# Fitting a helical minibinder to FlgN

The site on the FlgN protein of Maribacter posed a mixed chemical problem. Phenylalanine and leucine side chains from two helical stretches formed a greasy patch, bordered by acidic residues, an arginine and a serine-containing loop. A binder had to cover the nonpolar surface while accommodating polar groups that would otherwise be surrounded by water.

Target sequence: MAKQQITSKQNEKLKELHWKIQQWKIQFQVIDDEILFLERLLNSSAFKSNTPNLFERLEGYKTKIEELKYNIKTIRNSISVHENSLGEMFDVPENNNNQYYYQAHNQLKSNMSDCFKKFQILKCEIFNYTGTILIT

Starting minibinder, 93 residues long: NQLLSFINRAIPAARRLLEAVRRGEVDLDSEVRLSEIQIAAYLAVAREYIAELPPDEARGFRRNLRELERIGRAYRRAAAAWRARNPGRSSSS

Structure prediction before any mutation:
Amino acid sequence: MAKQQITSKQNEKLKELHWKIQQWKIQFQVIDDEILFLERLLNSSAFKSNTPNLFERLEGYKTKIEELKYNIKTIRNSISVHENSLGEMFDVPENNNNQYYYQAHNQLKSNMSDCFKKFQILKCEIFNYTGTILIT
Amino acid sequence: NQLLSFINRAIPAARRLLEAVRRGEVDLDSEVRLSEIQIAAYLAVAREYIAELPPDEARGFRRNLRELERIGRAYRRAAAAWRARNPGRSSSS
């Protein structure tokens, strides 16, 4: 079966989806760097030594970070599968494959949004706590 | 290395926070307080990274640390100015 023309409109839509995937990858790079910072902060000696329950509070936040990293790993794997499916759409005259691809894209978008929101909440919790106990 | 990656992201992030408070692009004192904490935490982590480096490597980051410290001081001044212009903008959160 010869590779057939993708309409100009379908080609523009596929380019938009590819651009979105690249934006998600960039967002995860930023989150990776922020997580490394938060882990370094939580493992630092930058806190007042007389802080009540310090070890327990810091360990709790480290555990929440590990849970988030696992969620990110899962979503990263899904992005890779999704990106490979996009490449296949360029090679195959469409139909039901396009519908499944768009449905998967929307689900992944929702998972990304939830993950990003959970990260922002955790980041704020960590800063609000550590900010009260940082040695200035 | 991890310090270079950290510094290359922390300084622009701190600058964006400074620009936002200077332009009045924050609505609540809690947002200003969170930004002060974030910049202080960046400084604390940068200082610990640098303290763990051999002296010759640590020298390579002195300009970056001074810039982050300058931003921190500028932020404290801008936050004070913002609070003077916006008394009573506290909210519970």

All structures and binding effects described here were computed, not measured.

In the starting model, the binder's second helix supplied most of the interface. Its L34, I37 and Q38 gathered around target F127, while A41, Y42 and V45 covered target F37. Farther along, E48, Y49 and E52 met target R40. From the first helix, F6 touched target F37 and R9 formed a salt bridge with target D33. Each mutant was made from, and compared with, the best design so far, called the template. Residues belong to the binder unless marked as the target's.

## The first helix's edge

The swap S5N was predicted to leave binding about the same. Neither serine nor asparagine held a steady contact with the target from this position on the first helix. Exchanging one small, neutral, polar side chain for another apparently offered FlgN nothing new, and the starting design remained the template.

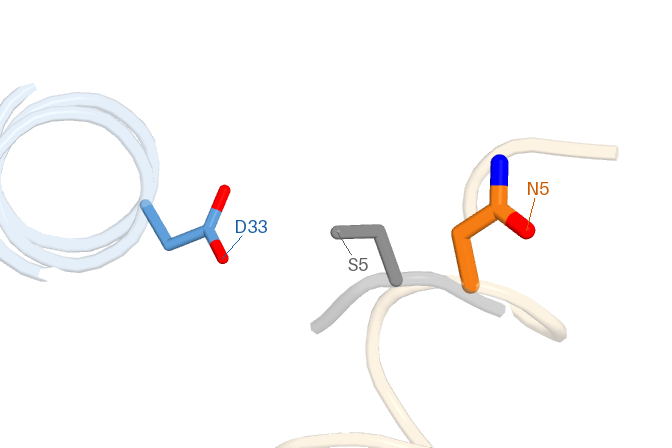
The S5N swap is shown with target D33, with the old side chain in gray, the new one in orange and the target residue in blue. Here and below, any dashes link polar atoms that lie close in one sampled model; a bond that most other predictions lack is treated as absent in the text.

## The middle of the second helix

A41Y was predicted to weaken binding greatly. Alanine's methyl group had nestled against target F37, L41 and F127, in the center of the greasy patch. The mutant could not be placed on the target with confidence, so its contacts were unknown. A rigid ring with a polar tip plausibly fitted this space poorly, and alanine stayed.

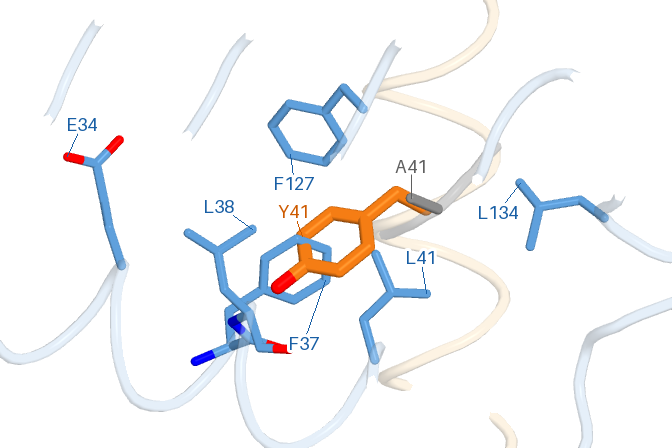
A41Y is laid onto the template's pose among target E34, F37, L38, L41, F127 and L134.

Lysine at the same position, A41K, also brought a large predicted loss of binding. Where alanine had met nonpolar neighbors, the lysine mutant yielded no reliable bound arrangement. Lysine is flexible, but its charged end is costly to remove from water without an acidic partner, which was the likely difficulty here. The swap was dropped.

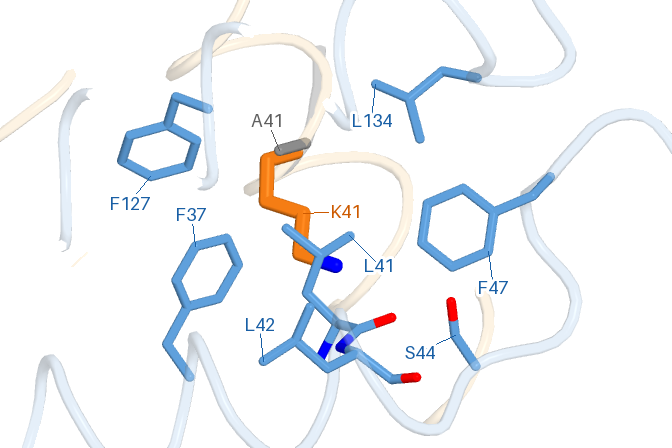
A41K is overlaid on the template's pose with target F37, L41, L42, S44, F47, F127 and L134.

One helical turn along, V45D was predicted to weaken binding severely. Valine had rested against target F37, L41 and R40, and with aspartate no trustworthy pose emerged. An acid might seem a natural partner for the target's arginine, but the other neighbors were hydrophobic. Losing valine's packing and burying a carboxylate probably outweighed any attraction, and V45 was retained.

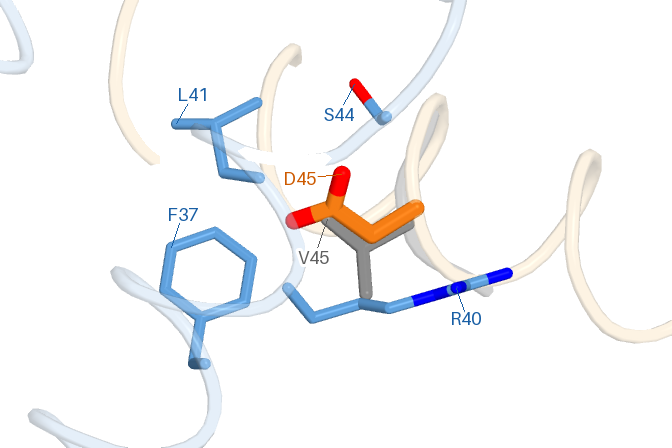
V45D is placed on the template's pose beside target F37, R40, L41 and S44.

A mutant combining R9K on the first helix with A41V on the second was predicted to bind far more weakly. K9 preserved the salt bridge to target D33 and also reached target F37, as did A10. V41 kept alanine's contacts with target L41 and F127 but lost target F37. Valine branches close to the backbone and may have sat awkwardly there, although the loss could not be assigned to either swap alone. Neither was kept.

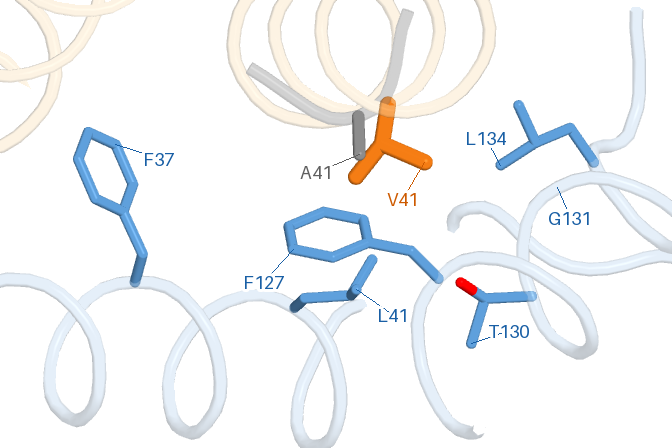
The A41V swap is shown with target F37, L41, F127, T130, G131 and L134.

## The charged end of the second helix

Reversing a charge with E48K weakened predicted binding. Glutamate had formed a salt bridge with target R40, lain against target S44 and S45, and made a hydrogen bond to the latter's backbone. Lysine retained only the packing against target S45. The loss of these polar interactions, perhaps with repulsion from the arginine, offered a reasonable explanation, and E48 stayed.

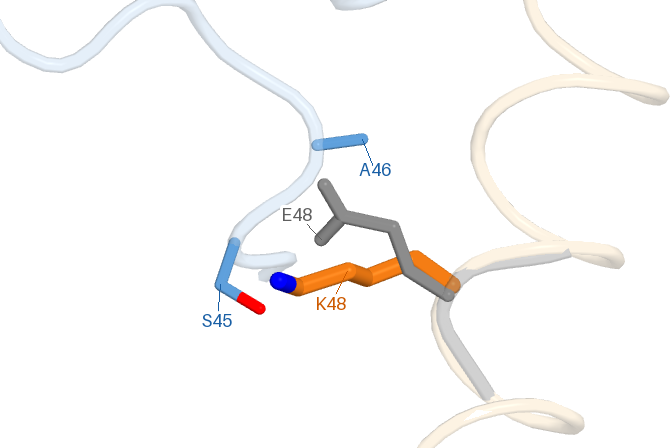
E48K is shown near target S45 and A46, with the old binder laid onto the new pose.

E52W made little difference to predicted binding. This glutamate had also paired with target R40, whereas tryptophan found no lasting partner. The bridge from position 52 therefore seemed dispensable, perhaps because E48 could still engage the same arginine. Salt bridges that look alike in a model need not matter equally. The template was unchanged.

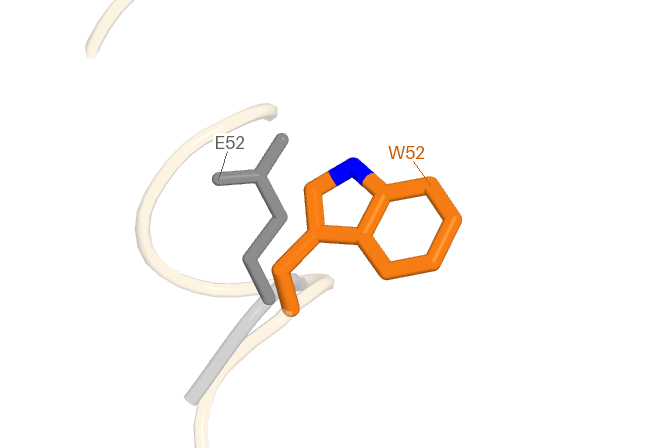
E52W is shown with the old binder laid onto the new pose and no target residue near enough to draw.

## In and around the hydrophobic patch

With A41I, binding was predicted to weaken. Isoleucine touched target F37, L41 and F127, just as alanine had, so the list of partners did not explain the loss. Like valine, isoleucine branches at its first side-chain carbon, and bulk so near the backbone may have hindered the helix's fit. Hydrophobic character alone was evidently not enough, and the swap was discarded.

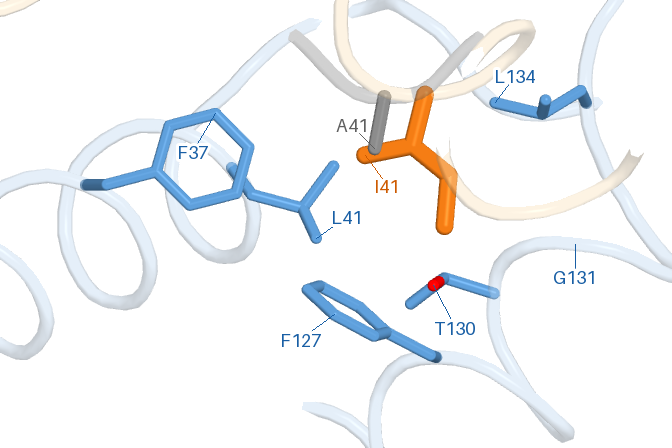
A41I is shown among target F37, L41, F127, T130, G131 and L134.

On the first helix, I7F was predicted to strengthen binding. Neither residue made a steady target contact in this comparison, leaving the gain without a direct explanation. The aromatic ring might have altered how the binder's own helices packed, but that was conjecture. The mutant became the template, carrying F7 forward.

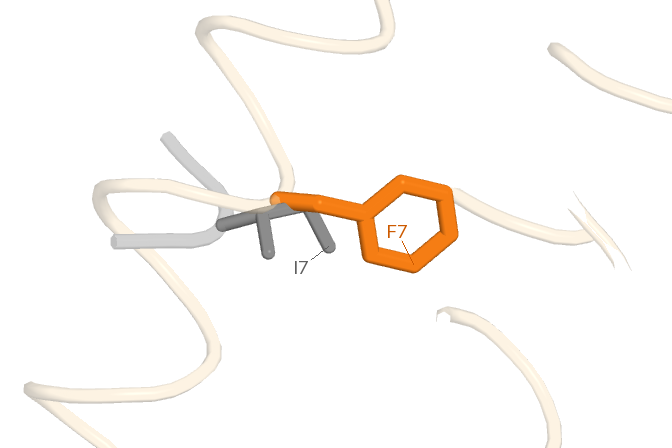
The I7F swap is shown with no target residue close enough to be drawn.

The second-helix swap I37Y strengthened predicted binding further. Isoleucine had contacted target F127 and G131, and tyrosine kept both while extending to target N128 and T132. Meanwhile, A41 lost touch with target F37. Glycine leaves a shallow hollow on a helix surface, so a flat ring may have covered target G131 well, with its hydroxyl suited to the polar residues nearby. Y37 joined F7 in the template.

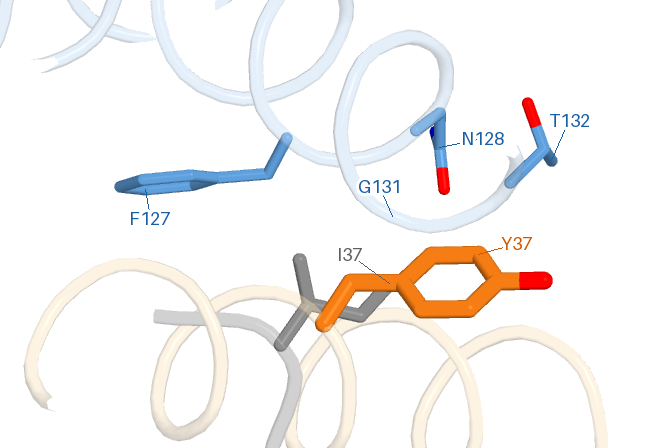
I37Y is shown beside target F127, N128, G131 and T132.

Removing a hydroxyl group through Y49F had no appreciable predicted effect. Both rings leaned against target R40, suggesting that this contact did not depend on the hydroxyl. With no advantage to the swap, the template kept tyrosine.

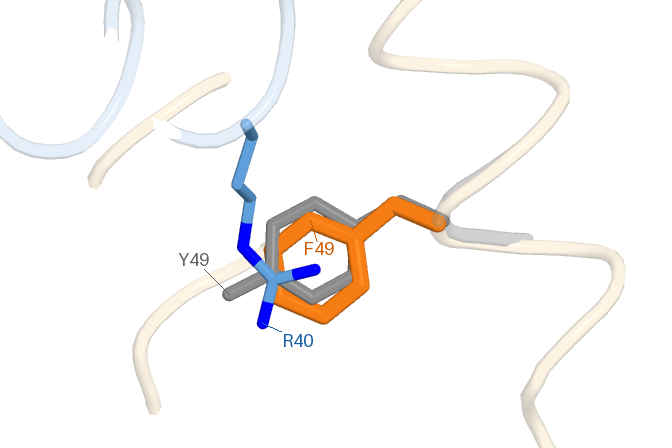
The Y49F swap is shown next to target R40.

F6V likewise left predicted binding roughly level. Phenylalanine had touched target F37, while the smaller valine met target D33, L36 and F37. Elsewhere, L3 gained target R40 and A41 regained target F37, but L34 lost target F127 and Y49 lost target R40. The interface appeared to have resettled, with gains offsetting losses, and F6 was retained.

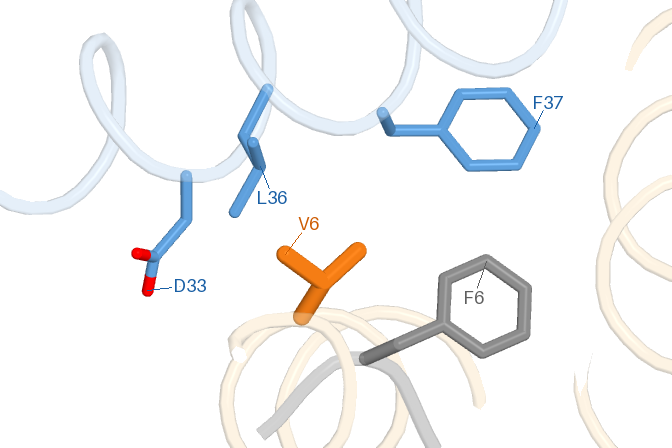
F6V is shown with target D33, L36 and F37.

## The acidic flank and the aromatic face

Together, S5R on the first helix and Y42F on the second were predicted to strengthen binding. Where serine had lacked a steady partner, R5 lay against target D33 and formed a salt bridge with it. Q2 also settled against target D33, making hydrogen bonds to that residue and to the backbone of target D32. F42 maintained tyrosine's contact with target F37, while L34 lost target F127 and Y49 lost target R40.

Arginine offered reach and charge that asparagine had lacked at position 5, and phenylalanine may have suited the greasy patch by shedding a hydroxyl. Neither swap was tested alone, so the credit belonged to the pair. Both entered the template.

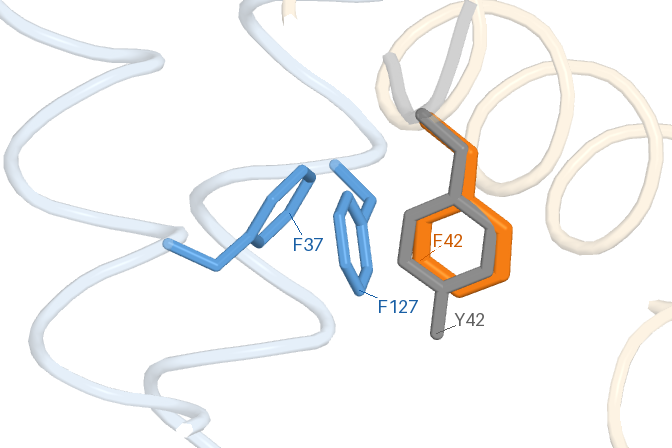
The Y42F swap is shown with target F37 and F127.

Pairing L34Y with Y37S produced essentially no change in predicted binding. Leucine had touched only target C124, whereas Y34 also reached target F127 and N128. S37 gave up tyrosine's broad coverage and merely grazed target F127 and G131. In addition, A41 regained target F37 and F42 picked up target F127. A ring added one turn away may have compensated for the ring removed, though the separate effects were unknown. The template kept L34 and Y37.

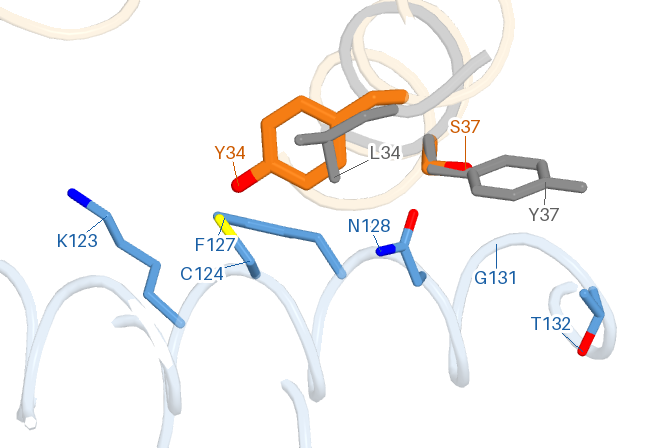
L34Y and Y37S are shown with target K123, C124, F127, N128, G131 and T132.

Near the binder's amino terminus, Q2R was predicted neither to strengthen nor to weaken binding noticeably. Glutamine had hydrogen-bonded to target D33 and the backbone of target D32, and had touched target L36. Arginine kept only the last of these contacts. The hydrogen bonds may have been worth little in competition with water, or general attraction to the acidic flank may have replaced them. Q2 stayed.

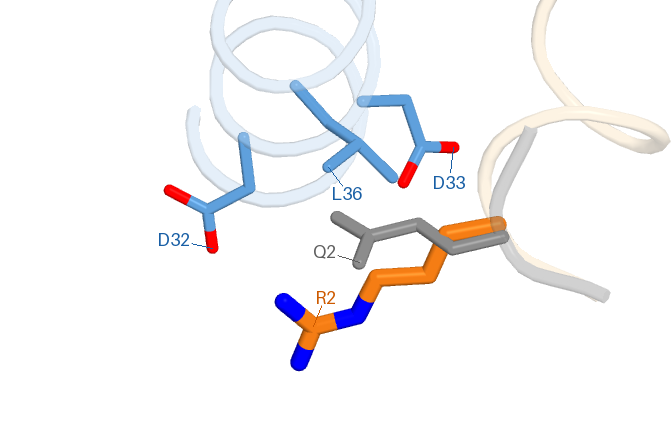
Q2R is shown near target D32, D33 and L36.

The A41L mutant was predicted to bind about as well as the template. Leucine preserved alanine's contacts with target L41 and F127 and added target T130, G131 and L134. In exchange, L34 lost target C124, A44 lost target L134 and V45 lost target R40. Alanine was kept.

Size alone thus could not explain the results at position 41. Leucine branches farther from the backbone than valine or isoleucine, bends more than tyrosine and lacks lysine's charge, so it may have directed its bulk into usable space. However, it was tested on a later template, which might itself have been more accommodating.

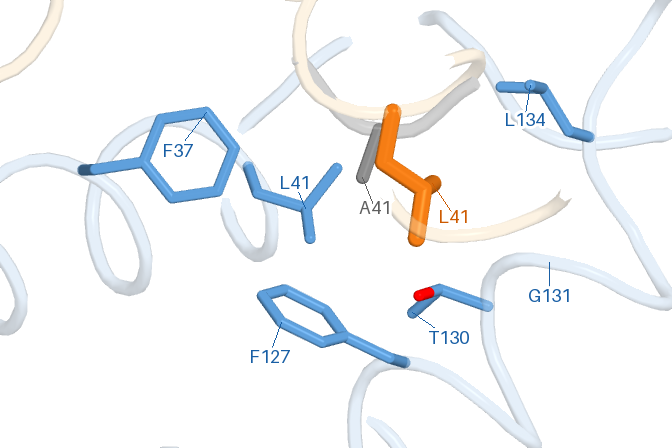
A41L is shown among target F37, L41, F127, T130, G131 and L134.

## The whole interface

The best design combined S5R, I7F, I37Y and Y42F, and was predicted to bind far more strongly than the start. In its confidently modelled interface, L3, F6, F7, F42 and V45 surrounded target F37. F7 thus had a direct contact here that had not been evident when it was introduced.

Final sequence: NQLLRFFNRAIPAARRLLEAVRRGEVDLDSEVRLSEYQIAAFLAVAREYIAELPPDEARGFRRNLRELERIGRAYRRAAAAWRARNPGRSSSS

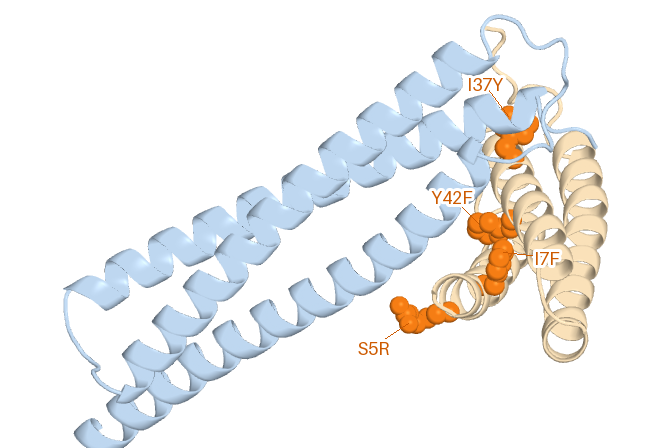
The final complex is shown with the target in pale blue, the binder in pale orange and the side chains that differ from the start as orange spheres.

The predictions favored a nonpolar center over target F37, L41 and F127, with valine at binder position 45 and alanine at 41, where leucine was also tolerated. They favored tyrosine at 37 across target G131, although tyrosine at 34 with serine at 37 did about as well, and phenylalanine at 7. On the flanks, they favored glutamate at 48 facing target R40 and the serine loop, and arginine at 5 facing target D33, tested together with phenylalanine at 42. Positions 2, 6, 49 and 52 tolerated the swaps tried. The choices to avoid were lysine, tyrosine, isoleucine and possibly valine at 41, aspartate at 45, and a positive charge at 48.